# Designing a nanobody against uridine kinase

Target, uridine kinase from Propionibacteriales (possibly one domain of it): MTRIVLLAGPSGSGKSRLAHAADALVVRLDDFYRDADAPDLPRTPHGFIDWDDVRTWDADGAVAALAHLVSEGFCELPVYSIAESKRLGWHRLDLGEHHVIVAEGIFAIQLMAIARDHGLAVEGLYLHRPGALVAALRFRRDLAQKRKAVPVLIRRGLDLWRAQPSLERSAVAAGFELVTMRKGLRALTAS

Starting nanobody: EVQLVESGGGLVQPGGSLTLSCAASGFLLKGYTTAWYRQAPGKKRELVAGITKRGYEAYMDSVKGRFTISRDNAKNSVYLQMNSLRAEDTAVYYCATSDSSDLRYEEEYFPLWGQGTLVTVSS

The predicted pose of the binder on its target:
Amino acid sequence: MTRIVLLAGPSGSGKSRLAHAADALVVRLDDFYRDADAPDLPRTPHGFIDWDDVRTWDADGAVAALAHLVSEGFCELPVYSIAESKRLGWHRLDLGEHHVIVAEGIFAIQLMAIARDHGLAVEGLYLHRPGALVAALRFRRDLAQKRKAVPVLIRRGLDLWRAQPSLERSAVAAGFELVTMRKGLRALTAS
Amino acid sequence: EVQLVESGGGLVQPGGSLTLSCAASGFLLKGYTTAWYRQAPGKKRELVAGITKRGYEAYMDSVKGRFTISRDNAKNSVYLQMNSLRAEDTAVYYCATSDSSDLRYEEEYFPLWGQGTLVTVSS
């Protein structure tokens, strides 16, 4: 039976590296962001769209894609541009020979309850790493990927770092298991 | 040496057609996701179309219905057939490859790029 594992953790904690090391099929939850020109998006006190607010994200679309992937062996995913904050196309992702789907992104914790409300069986892993190490790994990742950073992305990274203990508590309350890289790899590769 | 080489660019009138090719050397395109990007003067590079490692075609909304991507494993090449060309299709077209199963928009997910071929759509 194919497993859906929601993978949470602070930005730069190594989530993508963990998923690749486990040879999991990755679904990038951030591709399900709504378009920036969508009506009634929440805003920060500074007037920018509050991309940390779950209302900016298409939870129903994410659940539908994961459910379809498990039941039919493929799904259609948005091709979303972070820089343009817009869905510009669609592509098909095939389950292939994978037995584990890793769904990762900022809203993985919130997705746990939503997926279960839709009757979708999911597991949760929260990748825990020391705060100083997370900051160093995040900085190295951003430089290596030449991400098209806007000031909001830099500030969001700092805000998320300062909120890490609260995020860990939220993940555990939602049913996530706290893991290191090694423990996470064992969990993802266990048959 | 590992490289991608685009060809087939040129000058064409609006409504015309061109076929671009992306030939790989030093590795096999089979088993890789290949994407076409384009960059118009003064604009950022944008994804146009891709073919996943499993062979599924994907098109951005701006070109869907006009462009067709294909892969010929025997020639170790990927092609972009561009029909019904418009002035806004004028750009340098690049091919890129990744070992990922999905098609991602951000160009940093593609470690290998060609040098590009110019397409000009003008009267």
């Amino acid at each position: 039976m194919t497993r859906i594992v929601l993978l949470a953790g602070p930005s730069g904690s190594g989530k993508s590296r963990l998923a690749h090391a486990a040879d999991a099929l990755v679904v990038r939850l951030d591709d399900f962001y709504r378009d920036a020109d969508a009506p009634d998006l929440p805003r920060t006190p500074h007037g920018f769209i509050d991309w940390d607010d779950v209302r900016t994200w298409d939870a129903d679309g994410a659940v539908a894609a994961l459910a379809h992937l498990v039941s039919e062996g493929f799904c259609e995913l948005p091709v979303y541009s972070i820089a343009e904050s817009k869905r510009l196309g669609w592509h098909r992702l095939d389950l292939g020979e994978h037995h584990v789907i890793v769904a990762e992104g900022i809203f993985a914790i919130q997705l746990m309850a939503i997926a279960r409300d839709h009757g979708l069986a999911v597991e949760g892993l929260y990748l825990h790493r020391p705060g100083a190490l997370v900051a160093a790994l995040r900085f190295r990742r951003d430089l290596a990927q030449k991400r098209k950073a806007v000031p909001v992305l830099i500030r969001r990274g700092l805000d998320l770092w300062r909120a890490q203990p609260s995020l860990e508590r939220s993940a555990v309350a939602a049913g996530f298991e706290l893991v290191t890289m090694r423990k996470g790899l064992r969990a993802l590769t266990a048959s | 040496e590992v490289q991608l080489v685009e060809s087939g660019g040129g000058l064409v009138q609006p409504g015309g057609s061109l076929t671009l090719s992306c030939a790989a050397s030093g590795f096999l395109l089979k088993g890789y996701t290949t994407a076409w990007y384009r960059q118009a003067p003064g604009k950022k590079r944008e994804l146009v179309a891709g073919i996943t490692k499993r062979g599924y075609e994907a098109y951005m909304d701006s070109v869907k219905g006009r462009f067709t991507i294909s892969r010929d494993n025997a020639k170790n090449s990927v092609y972009l057939q561009m029909n019904s060309l418009r002035a806004e299709d004028t750009a340098v077209y690049y091919c890129a490859t990744s070992d990922s199963s999905d098609l991602r928009y951000e160009e940093e997910y593609f470690p290998l790029w060609g040098q590009g071929t110019l397409v000009t759509v003008s009267s």

The site lies mostly on target strands spanning Leu25 to Arg28, Leu77 to Ser81 and Arg87 to Asp94, with adjoining helix and loop residues. It mixes hydrophobic and charged side chains, and the binder meets it with CDR2, CDR3 and part of its framework. Numbering is sequential along each chain and follows no antibody scheme.

All structures and changes in binding described here are computational predictions, unconfirmed by measurement. Each step modifies the baseline, the best design so far.

## Step 1

Q: What happens when the binder takes Glu107 to Thr and Tyr109 to Arg, both in CDR3?

A: The pair is predicted to impair binding severely, and no reliable pose emerges. Glu107 has no steady contact in the baseline, while Tyr109 hydrogen-bonds to target Arg28. A second arginine there may be repelled, though the two replacements are not tested separately here. Neither is kept.

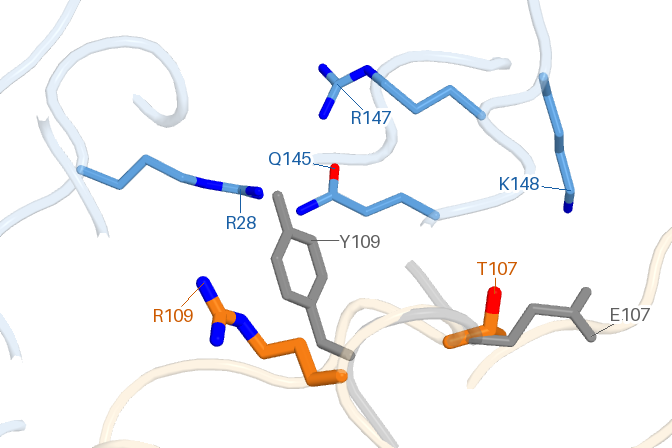
Tyr109 to Arg and Glu107 to Thr, overlaid on the baseline pose near target Arg28 and Arg147, with old side chains gray, new ones orange and target residues blue. Throughout, dashed lines are the polar contacts of just the one model drawn; the text follows the consensus of the predictions, so the two can differ.

## Step 2

Q: How do Tyr56 to Phe in CDR2, with Tyr105 to Trp and Tyr109 to Leu in CDR3, fare?

A: They are predicted to impair binding greatly, leaving the pose uncertain, and are dropped. In the baseline, the three tyrosines hydrogen-bond to target Asp94, Glu84 and Arg28, respectively. Each replacement removes a hydroxyl, which may matter, but this step cannot apportion the loss.

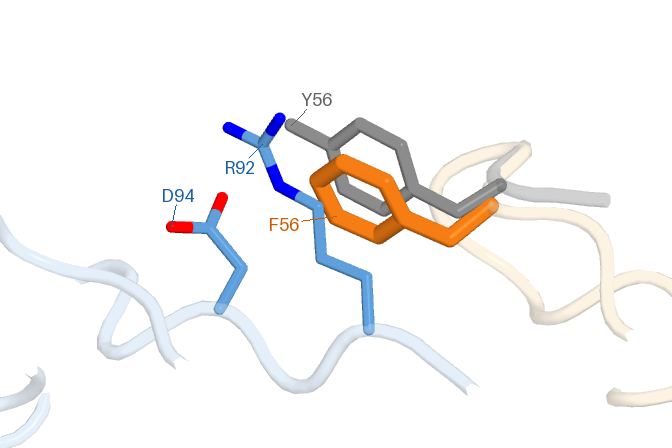
Tyr56 to Phe, overlaid on the baseline pose beside target Arg92 and Asp94.

## Step 3

Q: What about Tyr105 to Leu with Glu108 to Asp?

A: This CDR3 pair is predicted to impair binding sharply, with no dependable complex, so the baseline stays. Glu108 has no lasting contact, but Tyr105 rests against target Val79, Tyr80, Ser81 and Leu88. Leucine may cover that patch poorly, although Asp108 could also contribute.

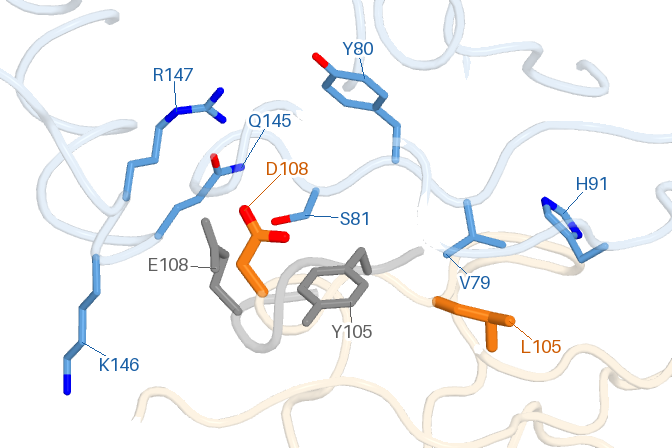
Tyr105 to Leu and Glu108 to Asp, overlaid on the baseline pose near target Val79, Tyr80 and Lys146.

## Step 4

Q: What follows from Leu103 to Gln and Glu107 to Tyr in CDR3?

A: Binding is predicted to be heavily impaired, and the binder cannot be placed reliably. Leu103 lies against target His91 and shares a backbone hydrogen bond with it, whereas Glu107 has no steady partner. Polar glutamine may suit that spot less well, but its effect is not isolated. Both are discarded.

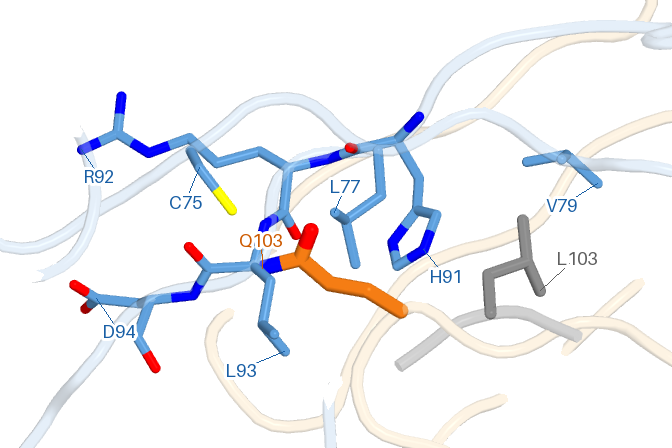
Leu103 to Gln, overlaid on the baseline pose among target Leu77, Val79, His91 and Leu93.

## Step 5

Q: What does Asp102 to Val do in CDR3?

A: It is predicted to impair binding and is not kept. Both side chains touch target His91. Elsewhere, binder Arg104 moves against the like-charged target Arg28, binder Glu106 gains packing with target Ile82, and binder Asp61 loses packing with target Leu88. These mixed shifts offer no clear cause.

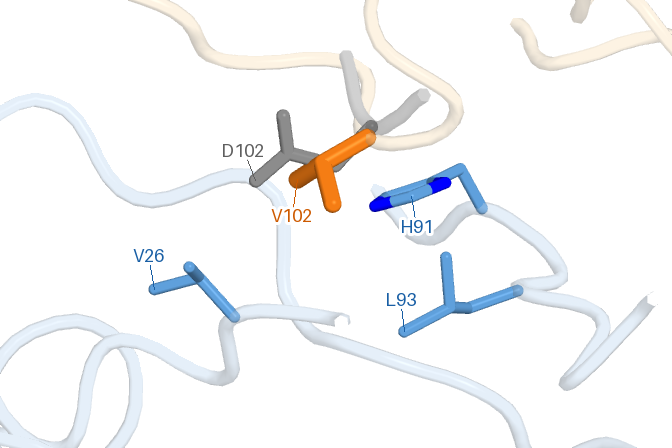
Asp102 to Val, with target Val26, His91 and Leu93.

## Step 6

Q: How does Tyr109 to Leu fare alone?

A: It is predicted to impair binding severely, with no trustworthy pose, and the tyrosine stays. Leucine's side chain cannot hydrogen-bond to target Arg28 or offer it an aromatic face. Arginine also lacks that ring, so this result and step 1 suggest a preference for a neutral, polar aromatic.

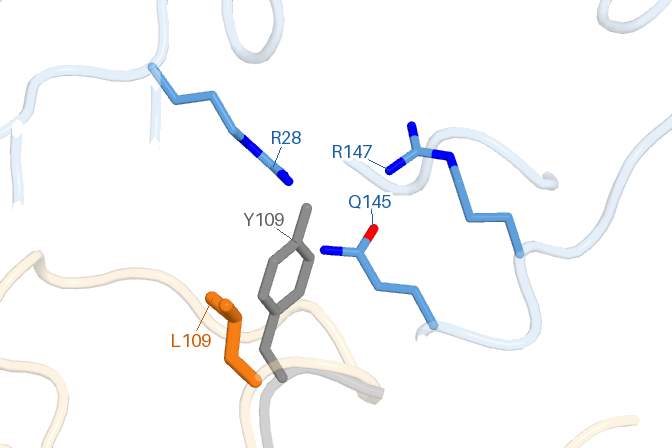
Tyr109 to Leu, overlaid on the baseline pose near target Arg28, Gln145 and Arg147.

## Step 7

Q: What is the effect of Leu103 to Ser?

A: Serine is predicted to impair binding greatly, and the pose becomes uncertain. A backbone bond to target His91 remains chemically possible, so the likelier cost is the loss of leucine's nonpolar surface against that residue. Leucine is retained.

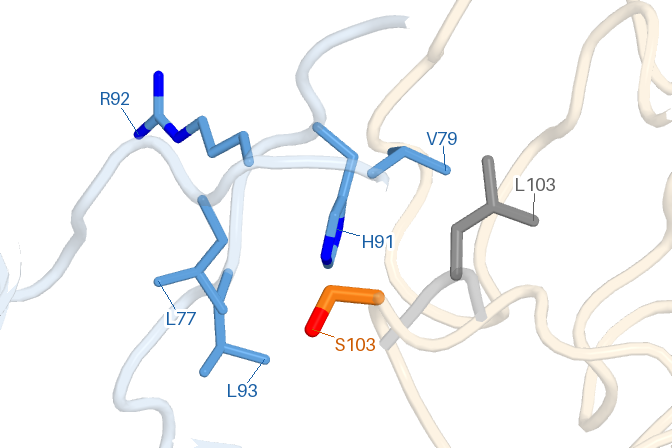
Leu103 to Ser, overlaid on the baseline pose among target Val79, His91 and Leu93.

## Step 8

Q: And Tyr105 to Trp by itself?

A: The prediction is sharply impaired binding, without a reliable complex. Tryptophan is aromatic too, but its larger rings may fit badly against target Val79, Tyr80, Ser81 and Leu88, and it has no hydroxyl to offer target Glu84. The baseline stands.

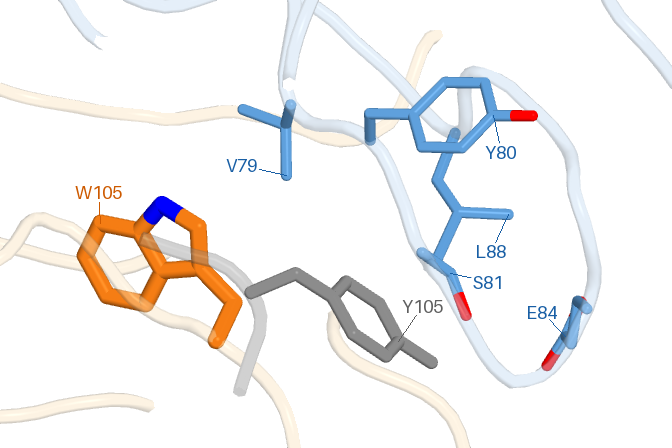
Tyr105 to Trp, with target Val79, Tyr80, Ser81, Glu84 and Leu88.

## Step 9

Q: What comes of Leu103 to Tyr?

A: Tyrosine is predicted to impair binding severely and is set aside, with no dependable pose to inspect. Its ring may be too bulky where leucine meets target His91. Since the smaller serine also fares badly, the position seems sensitive to size, polarity or both.

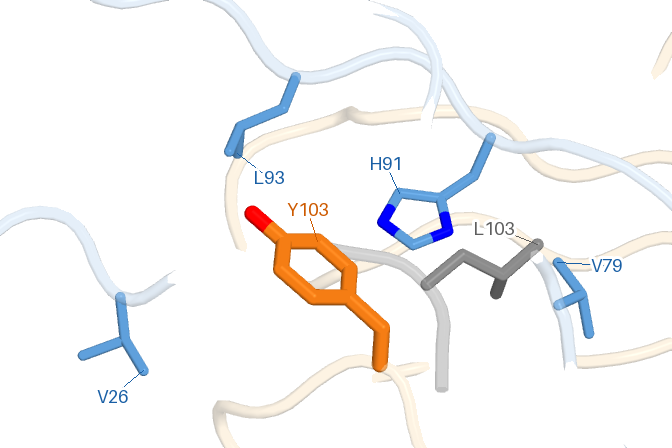
Leu103 to Tyr, with target Val26, Val79, His91 and Leu93.

## Step 10

Q: How do Ala58 to Phe in CDR2 and Glu106 to Val in CDR3 affect the design?

A: Together they are predicted to impair binding greatly, leaving the binder's placement unresolved. Ala58 sits against target His91, where phenylalanine may be crowded. Glu106 forms a salt bridge with target Arg28, which valine cannot, and hydrogen-bonds to the backbone of target Ile82. Either replacement could be responsible, and neither is kept.

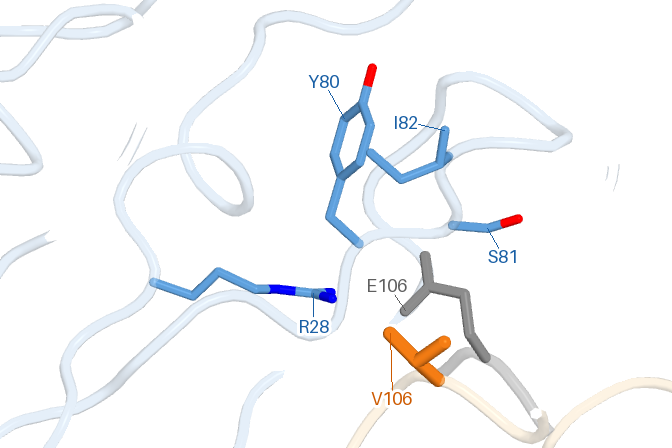
Glu106 to Val, overlaid on the baseline pose near target Arg28 and Ile82.

## Step 11

Q: What does Ser101 to Asp do in CDR3?

A: It is predicted to improve binding and enters the baseline. Serine only grazes target Leu25 and Leu93, while aspartate packs against Leu25 and hydrogen-bonds to target His98. The longer side chain, a good hydrogen-bond acceptor, probably gains enough to outweigh the lost packing between binder Asp61 and target Leu88.

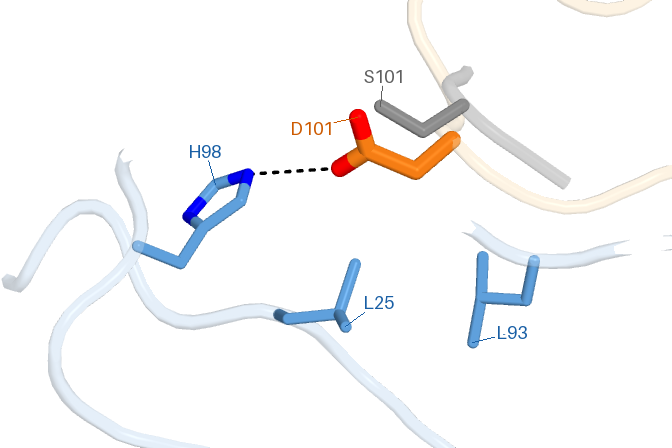
Ser101 to Asp, with target Leu25, Leu93 and His98.

## Step 12

Q: What happens with Tyr56 to Ser in CDR2, plus Asp102 to Gln and Arg104 to Thr in CDR3?

A: The trio is predicted to improve binding and is carried forward. In the baseline, binder Asp102 lies near target Asp31 and binder Arg104 near target Arg28, both pairings of like charge. Gln102 instead hydrogen-bonds to Asp31 and the Arg28 backbone, and packs against target Arg28, Leu77 and His91. Neutral Thr104 rests on Arg28.

Ser56 keeps tyrosine's hydrogen bond to target Asp94 and its packing with target Arg92, but loses the bond to Arg92 and the packing with Asp94. Binder Arg54 gains contact with target Gly96. Relief of repulsion is a plausible explanation, though no single replacement can be credited.

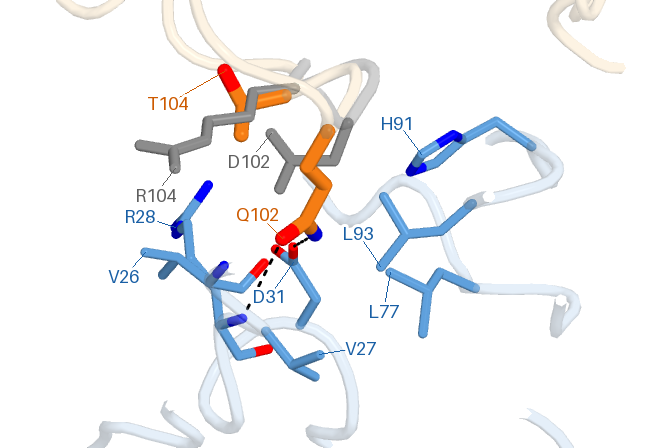
Asp102 to Gln and Arg104 to Thr, with target Arg28, Asp31, Leu77 and His91.

## Step 13

Q: What about Lys30 to Ser in CDR1 and Tyr59 to Ile in CDR2?

A: Binding is predicted to improve, and both join the baseline. Position 30 has no steady target contact before or after. Tyr59 only brushes target Gly89 and Trp90, and isoleucine has no consistent partner. The contacts do not explain this gain.

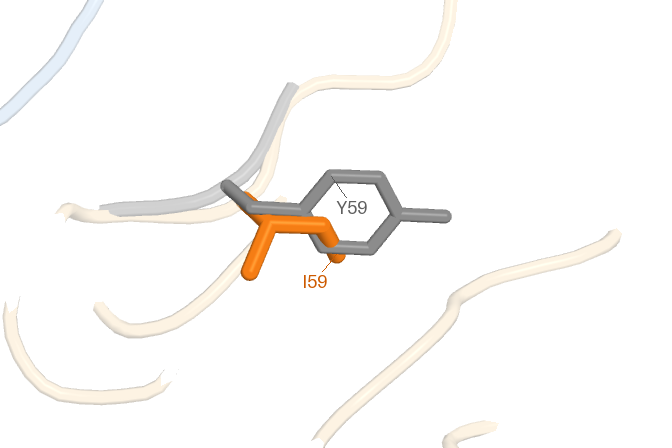
Tyr59 to Ile, with no target residue close enough to draw.

## Step 14

Q: How does Leu103 to Met fare?

A: Methionine is predicted to impair binding severely, so leucine stays. Both the backbone hydrogen bond and the packing with target His91 survive, leaving the loss unexplained by contacts. Branched leucine may fit more snugly, or steady the loop better, than flexible methionine.

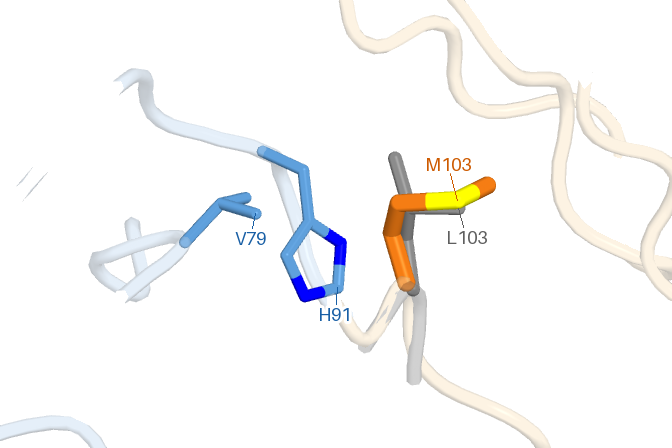
Leu103 to Met, with target Val79 and His91.

## Step 15

Q: What is the effect of Thr52 to Ile in CDR2?

A: This replacement is predicted to impair binding and is dropped. Either residue only skims target His91 and Arg92. Nearby, binder Ser56 trades its hydrogen bond to target Asp94 for one to the Arg92 backbone, which may be a poorer arrangement.

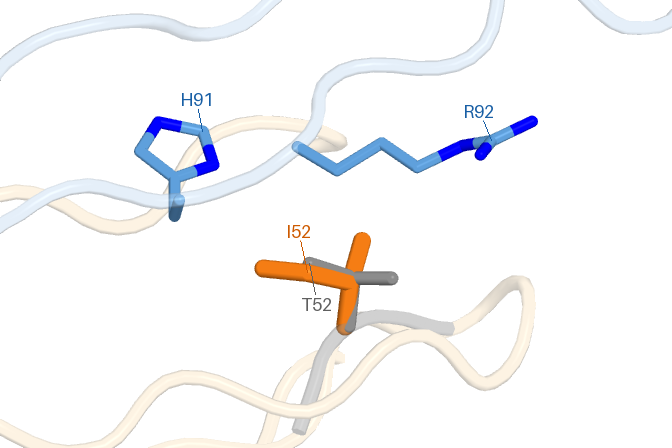
Thr52 to Ile, with target His91 and Arg92.

## Step 16

Q: What follows from Thr52 to Arg with Tyr105 to Asp?

A: The combination is predicted to impair binding greatly and is not kept. Arg52 gains packing with target His91 and Leu93 and a hydrogen bond to the backbone of target Arg92, to which binder Ser56 now also bonds. Asp105 hydrogen-bonds to target Ser81 and still touches Ser81 and Leu88, but loses target Val79 and Tyr80.

Binder Arg54 and Met60 also lose packing with target Gly96 and Gly89, respectively, and binder Asp101 loses its bond to target His98. Putting a charge where a ring covered a partly hydrophobic patch is a plausible cost, but Arg52 may share the blame.

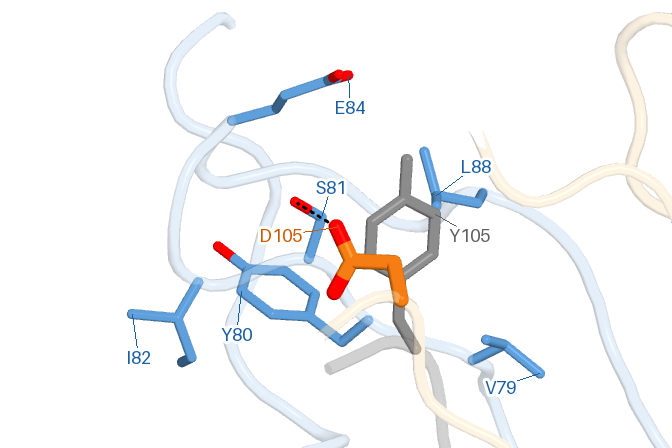
Tyr105 to Asp, with target Val79, Tyr80, Ser81 and Leu88.

## The resulting design

The best design overall comes from step 13: EVQLVESGGGLVQPGGSLTLSCAASGFLLSGYTTAWYRQAPGKKRELVAGITKRGSEAIMDSVKGRFTISRDNAKNSVYLQMNSLRAEDTAVYYCATSDSDQLTYEEEYFPLWGQGTLVTVSS

It carries Lys30 to Ser, Tyr56 to Ser, Tyr59 to Ile, Ser101 to Asp, Asp102 to Gln and Arg104 to Thr. Together these are predicted to improve binding greatly over the start, with a confidently modelled interface.

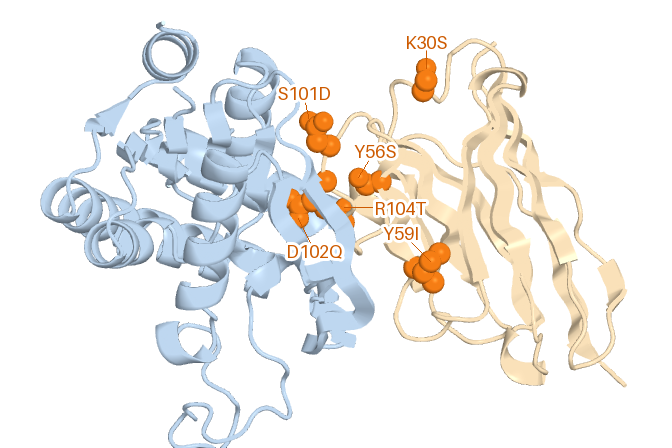
The whole final complex, with the target pale blue, the binder pale orange and side chains that differ from the start as orange spheres.

## What this target wants from a binder

The predictions favor a CDR3 that keeps Leu103 against target His91, Tyr105 on target Val79, Tyr80, Ser81 and Leu88, and Tyr109 beside target Arg28. Around these, they favor an acceptor such as Asp101 facing target His98, and neutral polar Gln102 and Thr104 near target Arg28 and Asp31, though those two are tested only together with Ser56.

In the modelled complex, binder Arg54, Ser56 and Ala58 cover the target from His91 to Gly96, and binder Glu106 bonds to the backbone of target Ile82. The framework also contributes: Met60 lies against target Val79 and Gly89, while Asp61 forms a salt bridge with target Arg87 and a backbone hydrogen bond with target Leu88.

The predictions argue against valine at binder position 102, isoleucine at 52, and the pairing of Phe58 with Val106. Above all, they favor leaving Leu103, Tyr105 and Tyr109 intact, since even Leu103 to Met or Tyr105 to Trp is costly, and refining the polar contacts around them.